# Tuning a minibinder against ribosomal protein uL23

A proline sits in a strand of the target, large ribosomal subunit protein uL23, its nonpolar ring following directly after an arginine and a lysine. An 87-residue helical minibinder lies across this site. Every structure and every effect on binding described here is computed, not measured.

Target sequence: MSKKKEEMKIAGKHYEMIRKPIITEKSMKGSEFGHVTFQVPLDANKTEIKEAVEALFKVTVLSVNTVVVKGKVKSFRGVQGKRSDYKKAIVKLAEGNSIDITVGV

Starting binder: SERKRRKVREYVERFLEVVDRIPGLSEKQIAFAREILEMALNGGPPQEIRIKMYILLLNLMKKKKFAPYIQEMSDIIEGVYDVIRAQ

In silico complex, binder last:
Amino acid sequence: MSKKKEEMKIAGKHYEMIRKPIITEKSMKGSEFGHVTFQVPLDANKTEIKEAVEALFKVTVLSVNTVVVKGKVKSFRGVQGKRSDYKKAIVKLAEGNSIDITVGV
Amino acid sequence: SERKRRKVREYVERFLEVVDRIPGLSEKQIAFAREILEMALNGGPPQEIRIKMYILLLNLMKKKKFAPYIQEMSDIIEGVYDVIRAQ
């Protein structure tokens, strides 16, 4: 069984680009239509995300949308506490491309 | 390290316990899950194992019938990421 884009080099920066999955009703529904959603580094740009997804998952990416989600600010007696912001990436795979399971090495 | 690989194996075993509860998996999906477990048992590269776990998760997310299992699998994969980073 051959891999799509087998010759792309995987680097450590690719692994660091894809952090944790984002599981919501929207992301689950989007996955039915070839969209996958990840948490990515705040400083990641769309090109970096596209390259990582293509290298790690051996697919062709049609587009990447990013959204910065602001951490919730908590105030306690006038002192602000804050949670970290994070960036999510909604990645659309090209038609006919899916993240494919392959058996064997 | 040996400790890190042991922890990754434990997470992979938990992941496979979830997979074993999923009705209606294809032979290909089952074989892929077994491959992940085999890699973990043989001390394979943790980041590669994590990405294979992601690949199975994303494959299953395409079908509504697998939805009840997705969050639990996702939490386990996040645990693997945390183990890799804990260094």

Each design makes one swap in the incumbent, the best binder so far.

## 1. Arg85Gln

Problem: What does removing a positive charge from helix 4 do?

Solution: The modelled chance of binding is unchanged. Neither side chain keeps hold of the target, so the starting binder remains the incumbent.

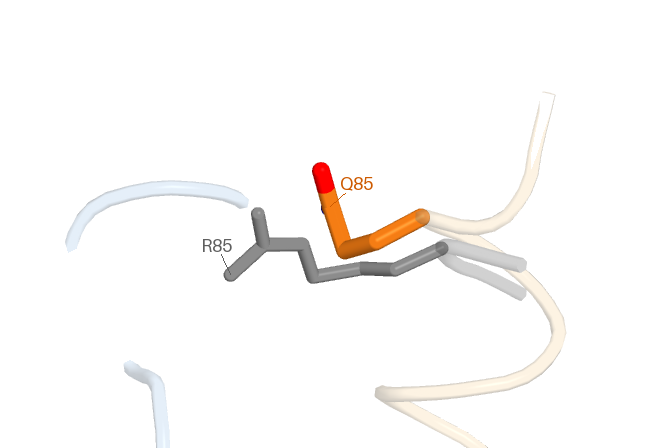
Arg85Gln has no target residue near enough to draw; close-ups show the old side chain in gray, the new in orange and target residues in blue. These views use one predicted model apiece and draw its polar contacts as dashes; only those that persist from model to model count as bonds in the text.

## 2. Gln71Glu

Problem: How does an acid fare in place of this helix 4 amide?

Solution: By the model, binding is about as likely. Gln71 rests against target Ile23 and glutamate does not, suggesting a dispensable contact. The swap is dropped.

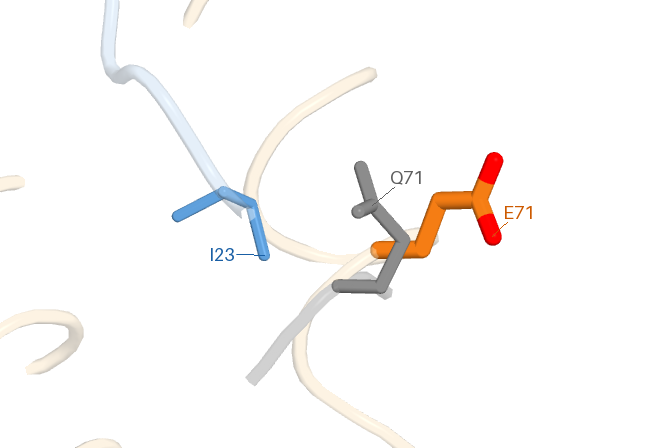
Gln71Glu is shown with target Ile23.

## 3. Gln71Ser

Problem: What about a small serine at the same position?

Solution: The prediction stays level, and the incumbent stands. Serine also gives up target Ile23, again at no apparent cost.

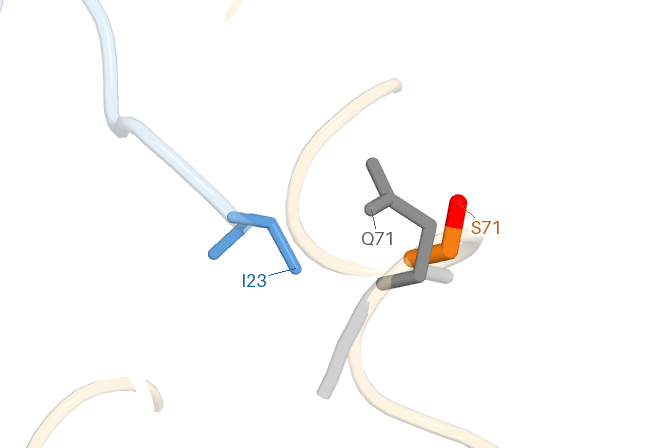
Gln71Ser is shown beside target Ile23.

## 4. Arg50Trp

Problem: What happens when tryptophan replaces this helix 3 arginine?

Solution: The model finds binding about equally likely, so arginine stays. Its hydrogen bonds to the target backbone at Tyr15, Ile18 and Arg19 give way to packing against Tyr15. The broad ring may compensate for the lost bonds.

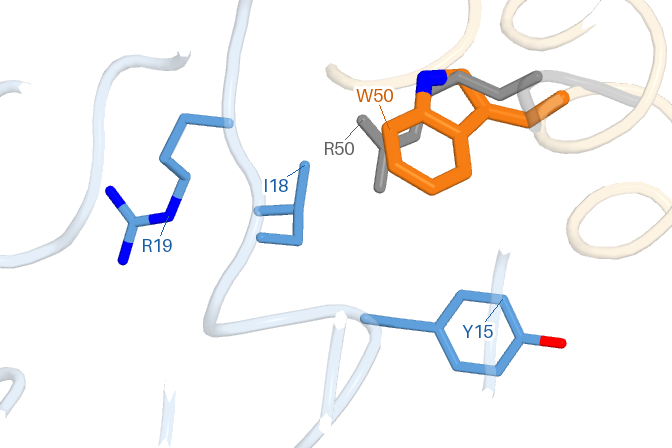
Arg50Trp appears with target Tyr15, Ile18 and Arg19.

## 5. Glu35Gln

Problem: Does neutralizing this helix 2 acid matter?

Solution: Predicted binding hardly moves, and glutamate stays. Glu35 touches target Gly104 and hydrogen-bonds to its backbone, whereas glutamine only grazes target Val105. Holding the target's tail seems to count for little.

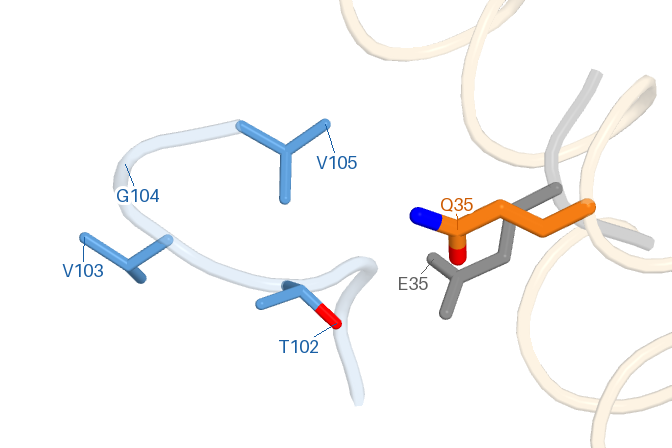
Glu35Gln is shown with target residues Thr102 to Val105.

## 6. Ala31Ile

Problem: What does a larger, branched side chain do in helix 2?

Solution: The design is no more or less likely to bind, by the model. Alanine and isoleucine both touch target Val103, so the added bulk finds no new partner. Alanine stays.

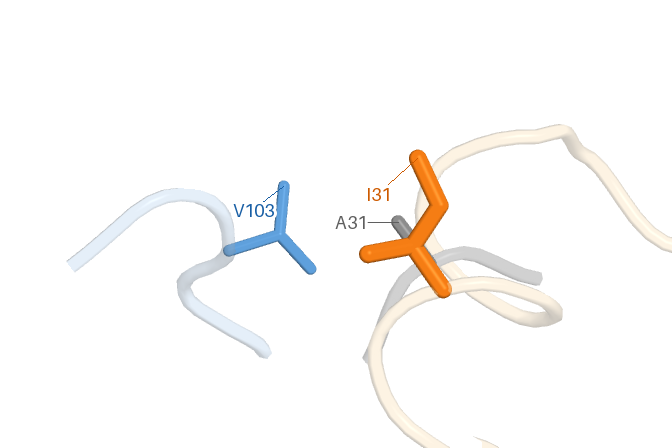
Ala31Ile appears beside target Val103.

## 7. Ala31Leu

Problem: How does leucine fare there?

Solution: It ties with the incumbent in the model and is set aside. Leucine loses steady contact with target Val103, which therefore appears optional.

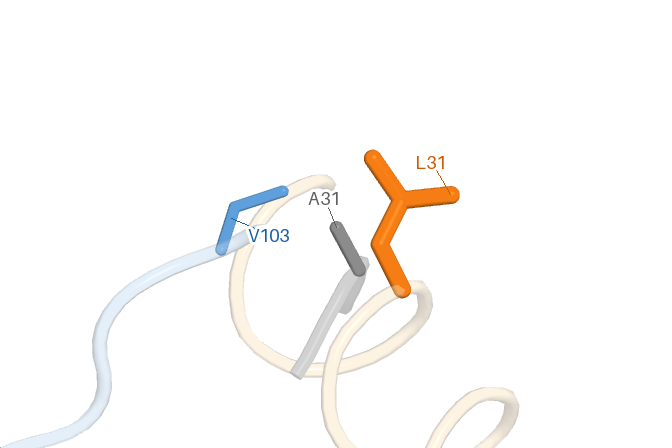
Ala31Leu is shown with target Val103.

## 8. Tyr81Gln

Problem: What follows from trading a helix 4 ring for an amide?

Solution: The computed likelihood of binding is similar, and tyrosine stays. Its ring lies against target Arg19, while glutamine merely brushes target Glu16. That packing apparently contributes little here.

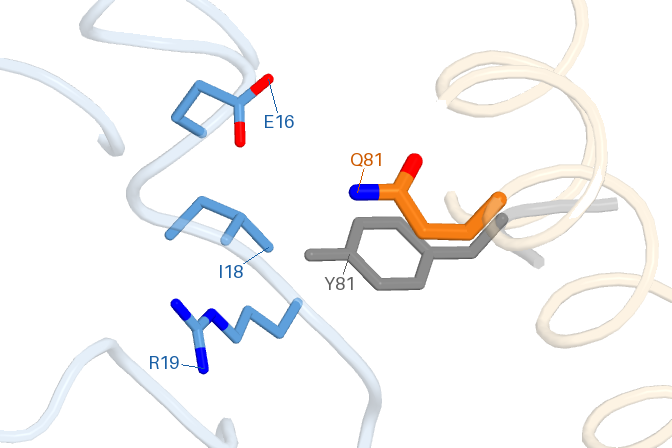
Tyr81Gln appears with target Glu16, Ile18 and Arg19.

## 9. Gln29Glu

Problem: What does adding a negative charge to helix 2 do?

Solution: This design is more likely to bind, by the model, and becomes the incumbent. Both side chains touch target Ile101. Elsewhere, binder Ile55 and Asn59 gain contact with target Asp100, and Ile55 with target Val103, while helix 2 sheds some packing. The charge may shift how the target's tail settles.

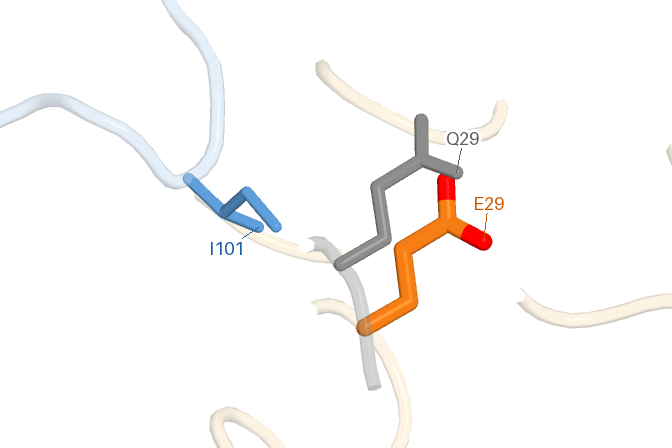
Gln29Glu is shown beside target Ile101.

## 10. Ser74Asn

Problem: How does an amide compare with this helix 4 hydroxyl?

Solution: The model rates binding more likely, so Asn74 joins Glu29 in the incumbent. Serine touches target Pro21 and Ile23; asparagine keeps the Ile23 contact and hydrogen-bonds to the Pro21 backbone. Proline's backbone can only accept such a bond, and the longer side chain plausibly brings a donor within reach.

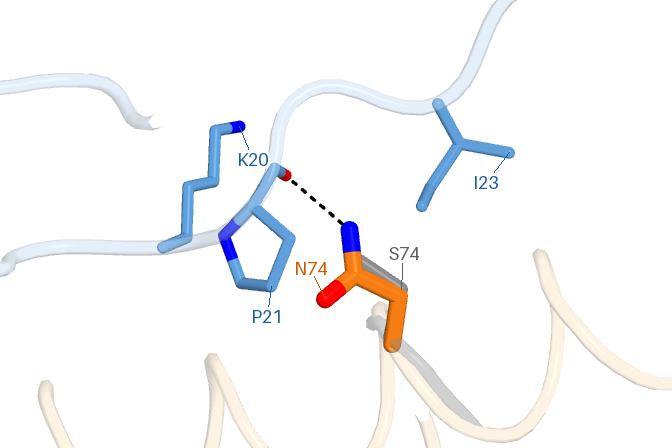
Ser74Asn appears with target Lys20, Pro21 and Ile23.

## 11. Glu78Asp

Problem: What if this helix 4 acid is one carbon shorter?

Solution: Binding is predicted to be about as likely, and glutamate stays. Aspartate stops packing against target Lys20 but preserves their salt bridge, perhaps the part that matters. Binder Asn74 loses its hydrogen bond, which new packing elsewhere may offset.

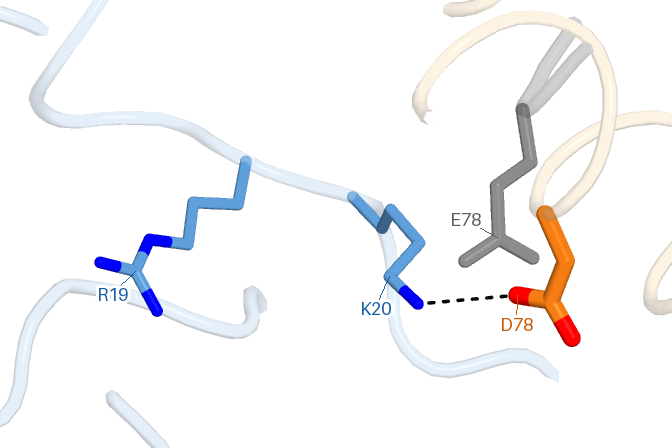
Glu78Asp is shown with target Arg19 and Lys20.

## 12. Leu58Phe

Problem: What does an aromatic ring do in place of this helix 3 leucine?

Solution: It makes binding less likely, by the model, and leucine stays. Both residues meet target Pro21, Val36, Phe38 and Ile99, so the contacts alone do not explain the drop. This hydrophobic patch may fit leucine's shape better than a rigid ring.

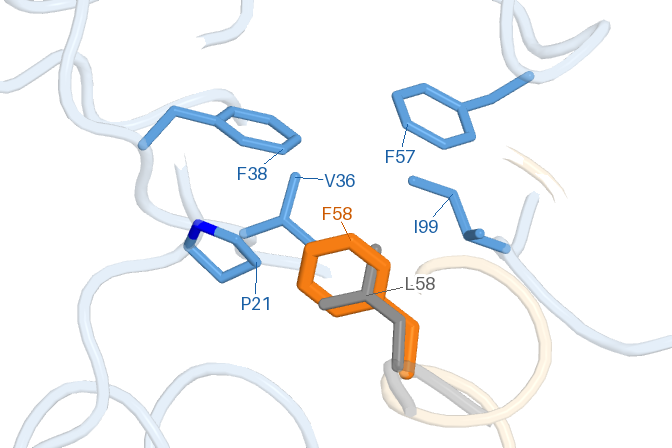
Leu58Phe appears among target Pro21, Val36, Phe38, Phe57 and Ile99.

## 13. Glu29Ile

Problem: How does a hydrophobic side chain fare at this helix 2 position?

Solution: The modelled chance of binding falls sharply, so Glu29 stays. Isoleucine scarcely reaches target Ile101, which glutamate lies against. Binder Lys62 loses its salt bridge to target Asp100, and binder Asn59 moves its hydrogen bond from the target backbone at Ile101 to Ile99. A polar residue here, especially an acid, may help organize this region.

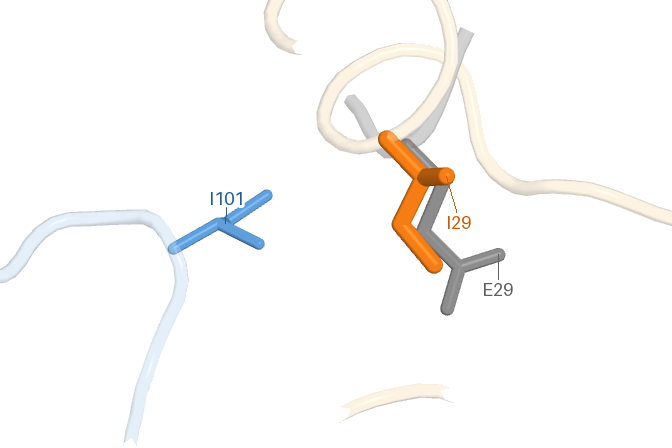
Glu29Ile is shown beside target Ile101.

## 14. Gln47Leu

Problem: What happens when leucine replaces this helix 3 amide?

Solution: The design is far less likely to bind, by the model, and is discarded. Leucine still touches target Tyr15 but cannot make glutamine's hydrogen bond to target Glu16. Placing a nonpolar group near that acid is a plausible cost.

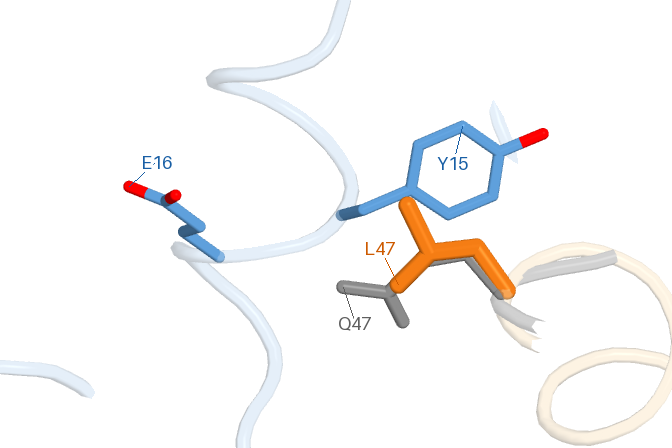
Gln47Leu appears with target Tyr15 and Glu16.

## 15. Glu78Leu

Problem: And what does leucine do in place of this helix 4 acid?

Solution: Binding becomes less likely in the model, and the incumbent holds. Leucine retains the packing against target Lys20 but loses the salt bridge. Aspartate does the reverse without penalty, which points to charge as the useful feature.

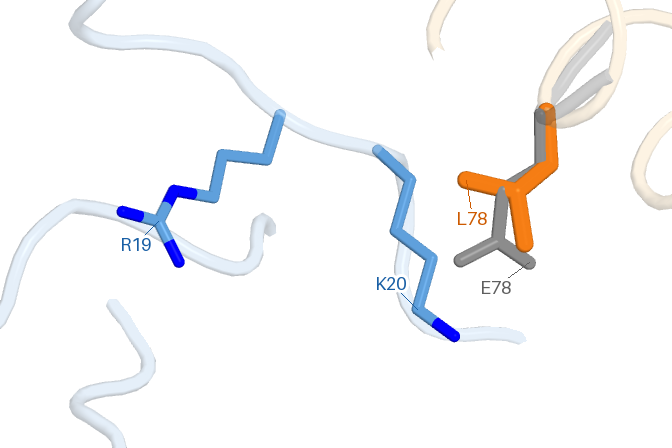
Glu78Leu is shown with target Arg19 and Lys20.

## 16. Ile51Tyr

Problem: How does tyrosine compare with this helix 3 isoleucine?

Solution: By the model, binding is much less likely, so isoleucine stays. Tyrosine keeps target Tyr15, Leu56 and Phe57 as neighbours and even hydrogen-bonds to the Leu56 backbone. These contacts leave the loss unexplained, though the larger ring may crowd the site.

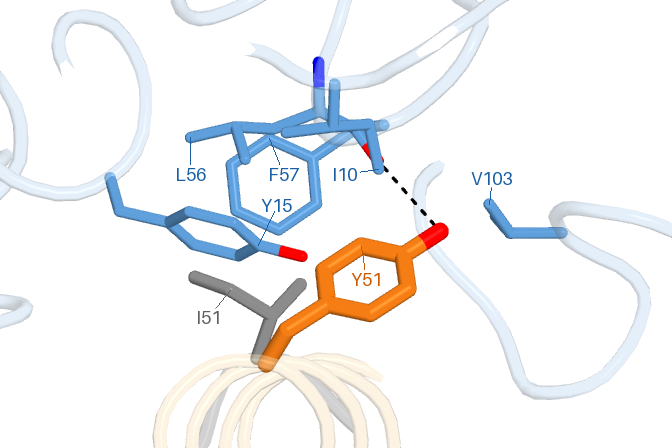
Ile51Tyr appears among target Ile10, Tyr15, Leu56, Phe57 and Val103.

## 17. Ile55Met

Problem: What does a longer, flexible side chain do one turn along helix 3?

Solution: The predicted likelihood of binding drops, and the swap is rejected. Isoleucine touches target Phe57, and methionine also reaches target Ile99. However, binder Asn59 loses its contact with target Asp100 and its bond to the target's Ile101 backbone, so the extra reach may unsettle that segment.

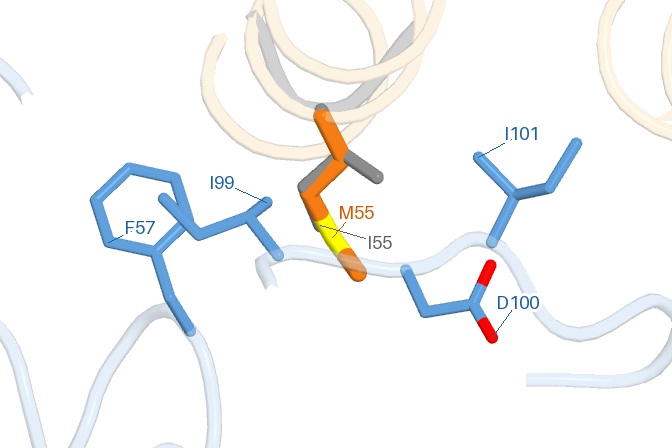
Ile55Met is shown with target Phe57, Ile99, Asp100 and Ile101.

## 18. Tyr54Ile

Problem: What follows when isoleucine replaces this helix 3 ring?

Solution: The model makes this design more likely to bind, and it becomes the incumbent. Tyrosine hydrogen-bonds to the target's Arg19 backbone and touches its Lys20 and Pro21; isoleucine sits against target Pro21 and Phe57. Binder Leu57, Glu78 and Tyr81 gain contacts with target Pro21, Arg19 and Glu16, respectively. A compact nonpolar residue may let both helices settle closer.

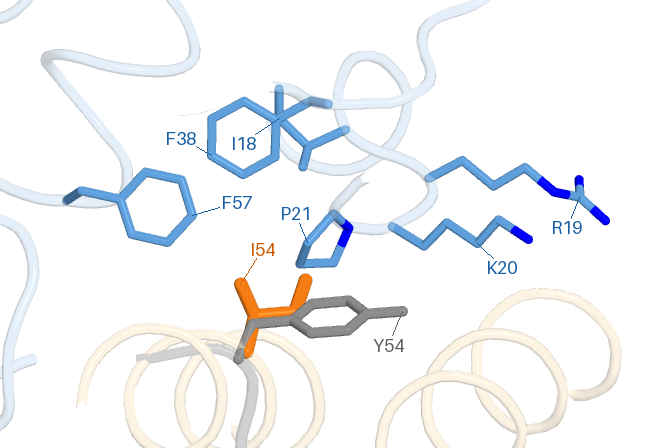
Tyr54Ile appears with target Ile18, Arg19, Lys20, Pro21, Phe38 and Phe57.

## 19. Asn59Gln

Problem: Does lengthening this helix 3 amide matter?

Solution: Modelled binding is essentially unchanged, and asparagine stays. Both amides touch target Asp100 and Ile101 and hydrogen-bond to the Ile101 backbone, so either length seems to serve.

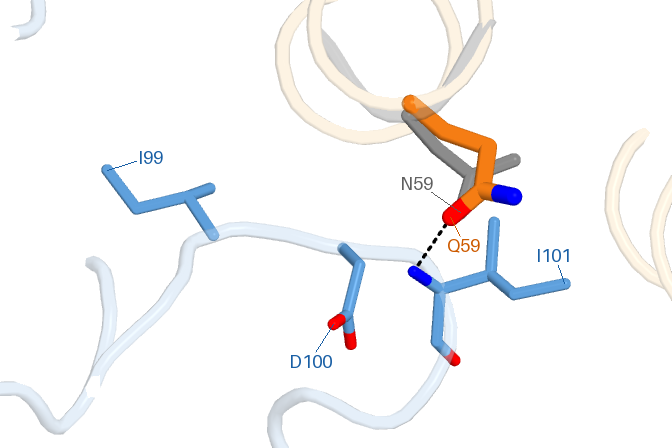
Asn59Gln is shown with target Ile99, Asp100 and Ile101.

## What this target wants

The best design carries Gln29Glu, Ser74Asn and Tyr54Ile. By the model, it is far more likely to bind than the starting binder, and its interface is predicted with confidence.

Final binder: SERKRRKVREYVERFLEVVDRIPGLSEKEIAFAREILEMALNGGPPQEIRIKMIILLLNLMKKKKFAPYIQEMNDIIEGVYDVIRAQ

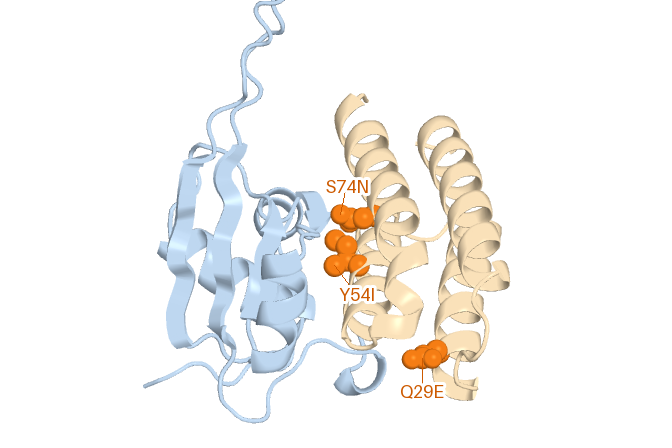
The final complex shows the target in pale blue and the binder in pale orange, with side chains that differ from the start as orange spheres.

The predictions favor a core of compact, branched hydrophobic residues on helix 3. Binder Ile51, Ile54, Ile55 and Leu58 together cover target Tyr15, Pro21, Val36, Phe38, Leu56, Phe57 and Ile99. Aromatic rings at 51, 54 or 58 and methionine at 55 all fare worse, even when they offer extra contacts.

Around that core, the predictions favor polar binder residues: glutamate at 29 beside target Ile101, glutamine at 47 near target Tyr15 and Glu16, asparagine at 74 for the target's Pro21 backbone, and either acid at 78 for target Lys20. Either amide serves at 59, and binder positions 31, 35, 50, 71, 81 and 85 tolerate the swaps tried. The changes to avoid, by the model, are added bulk in the core and hydrophobic replacements at 29, 47 and 78.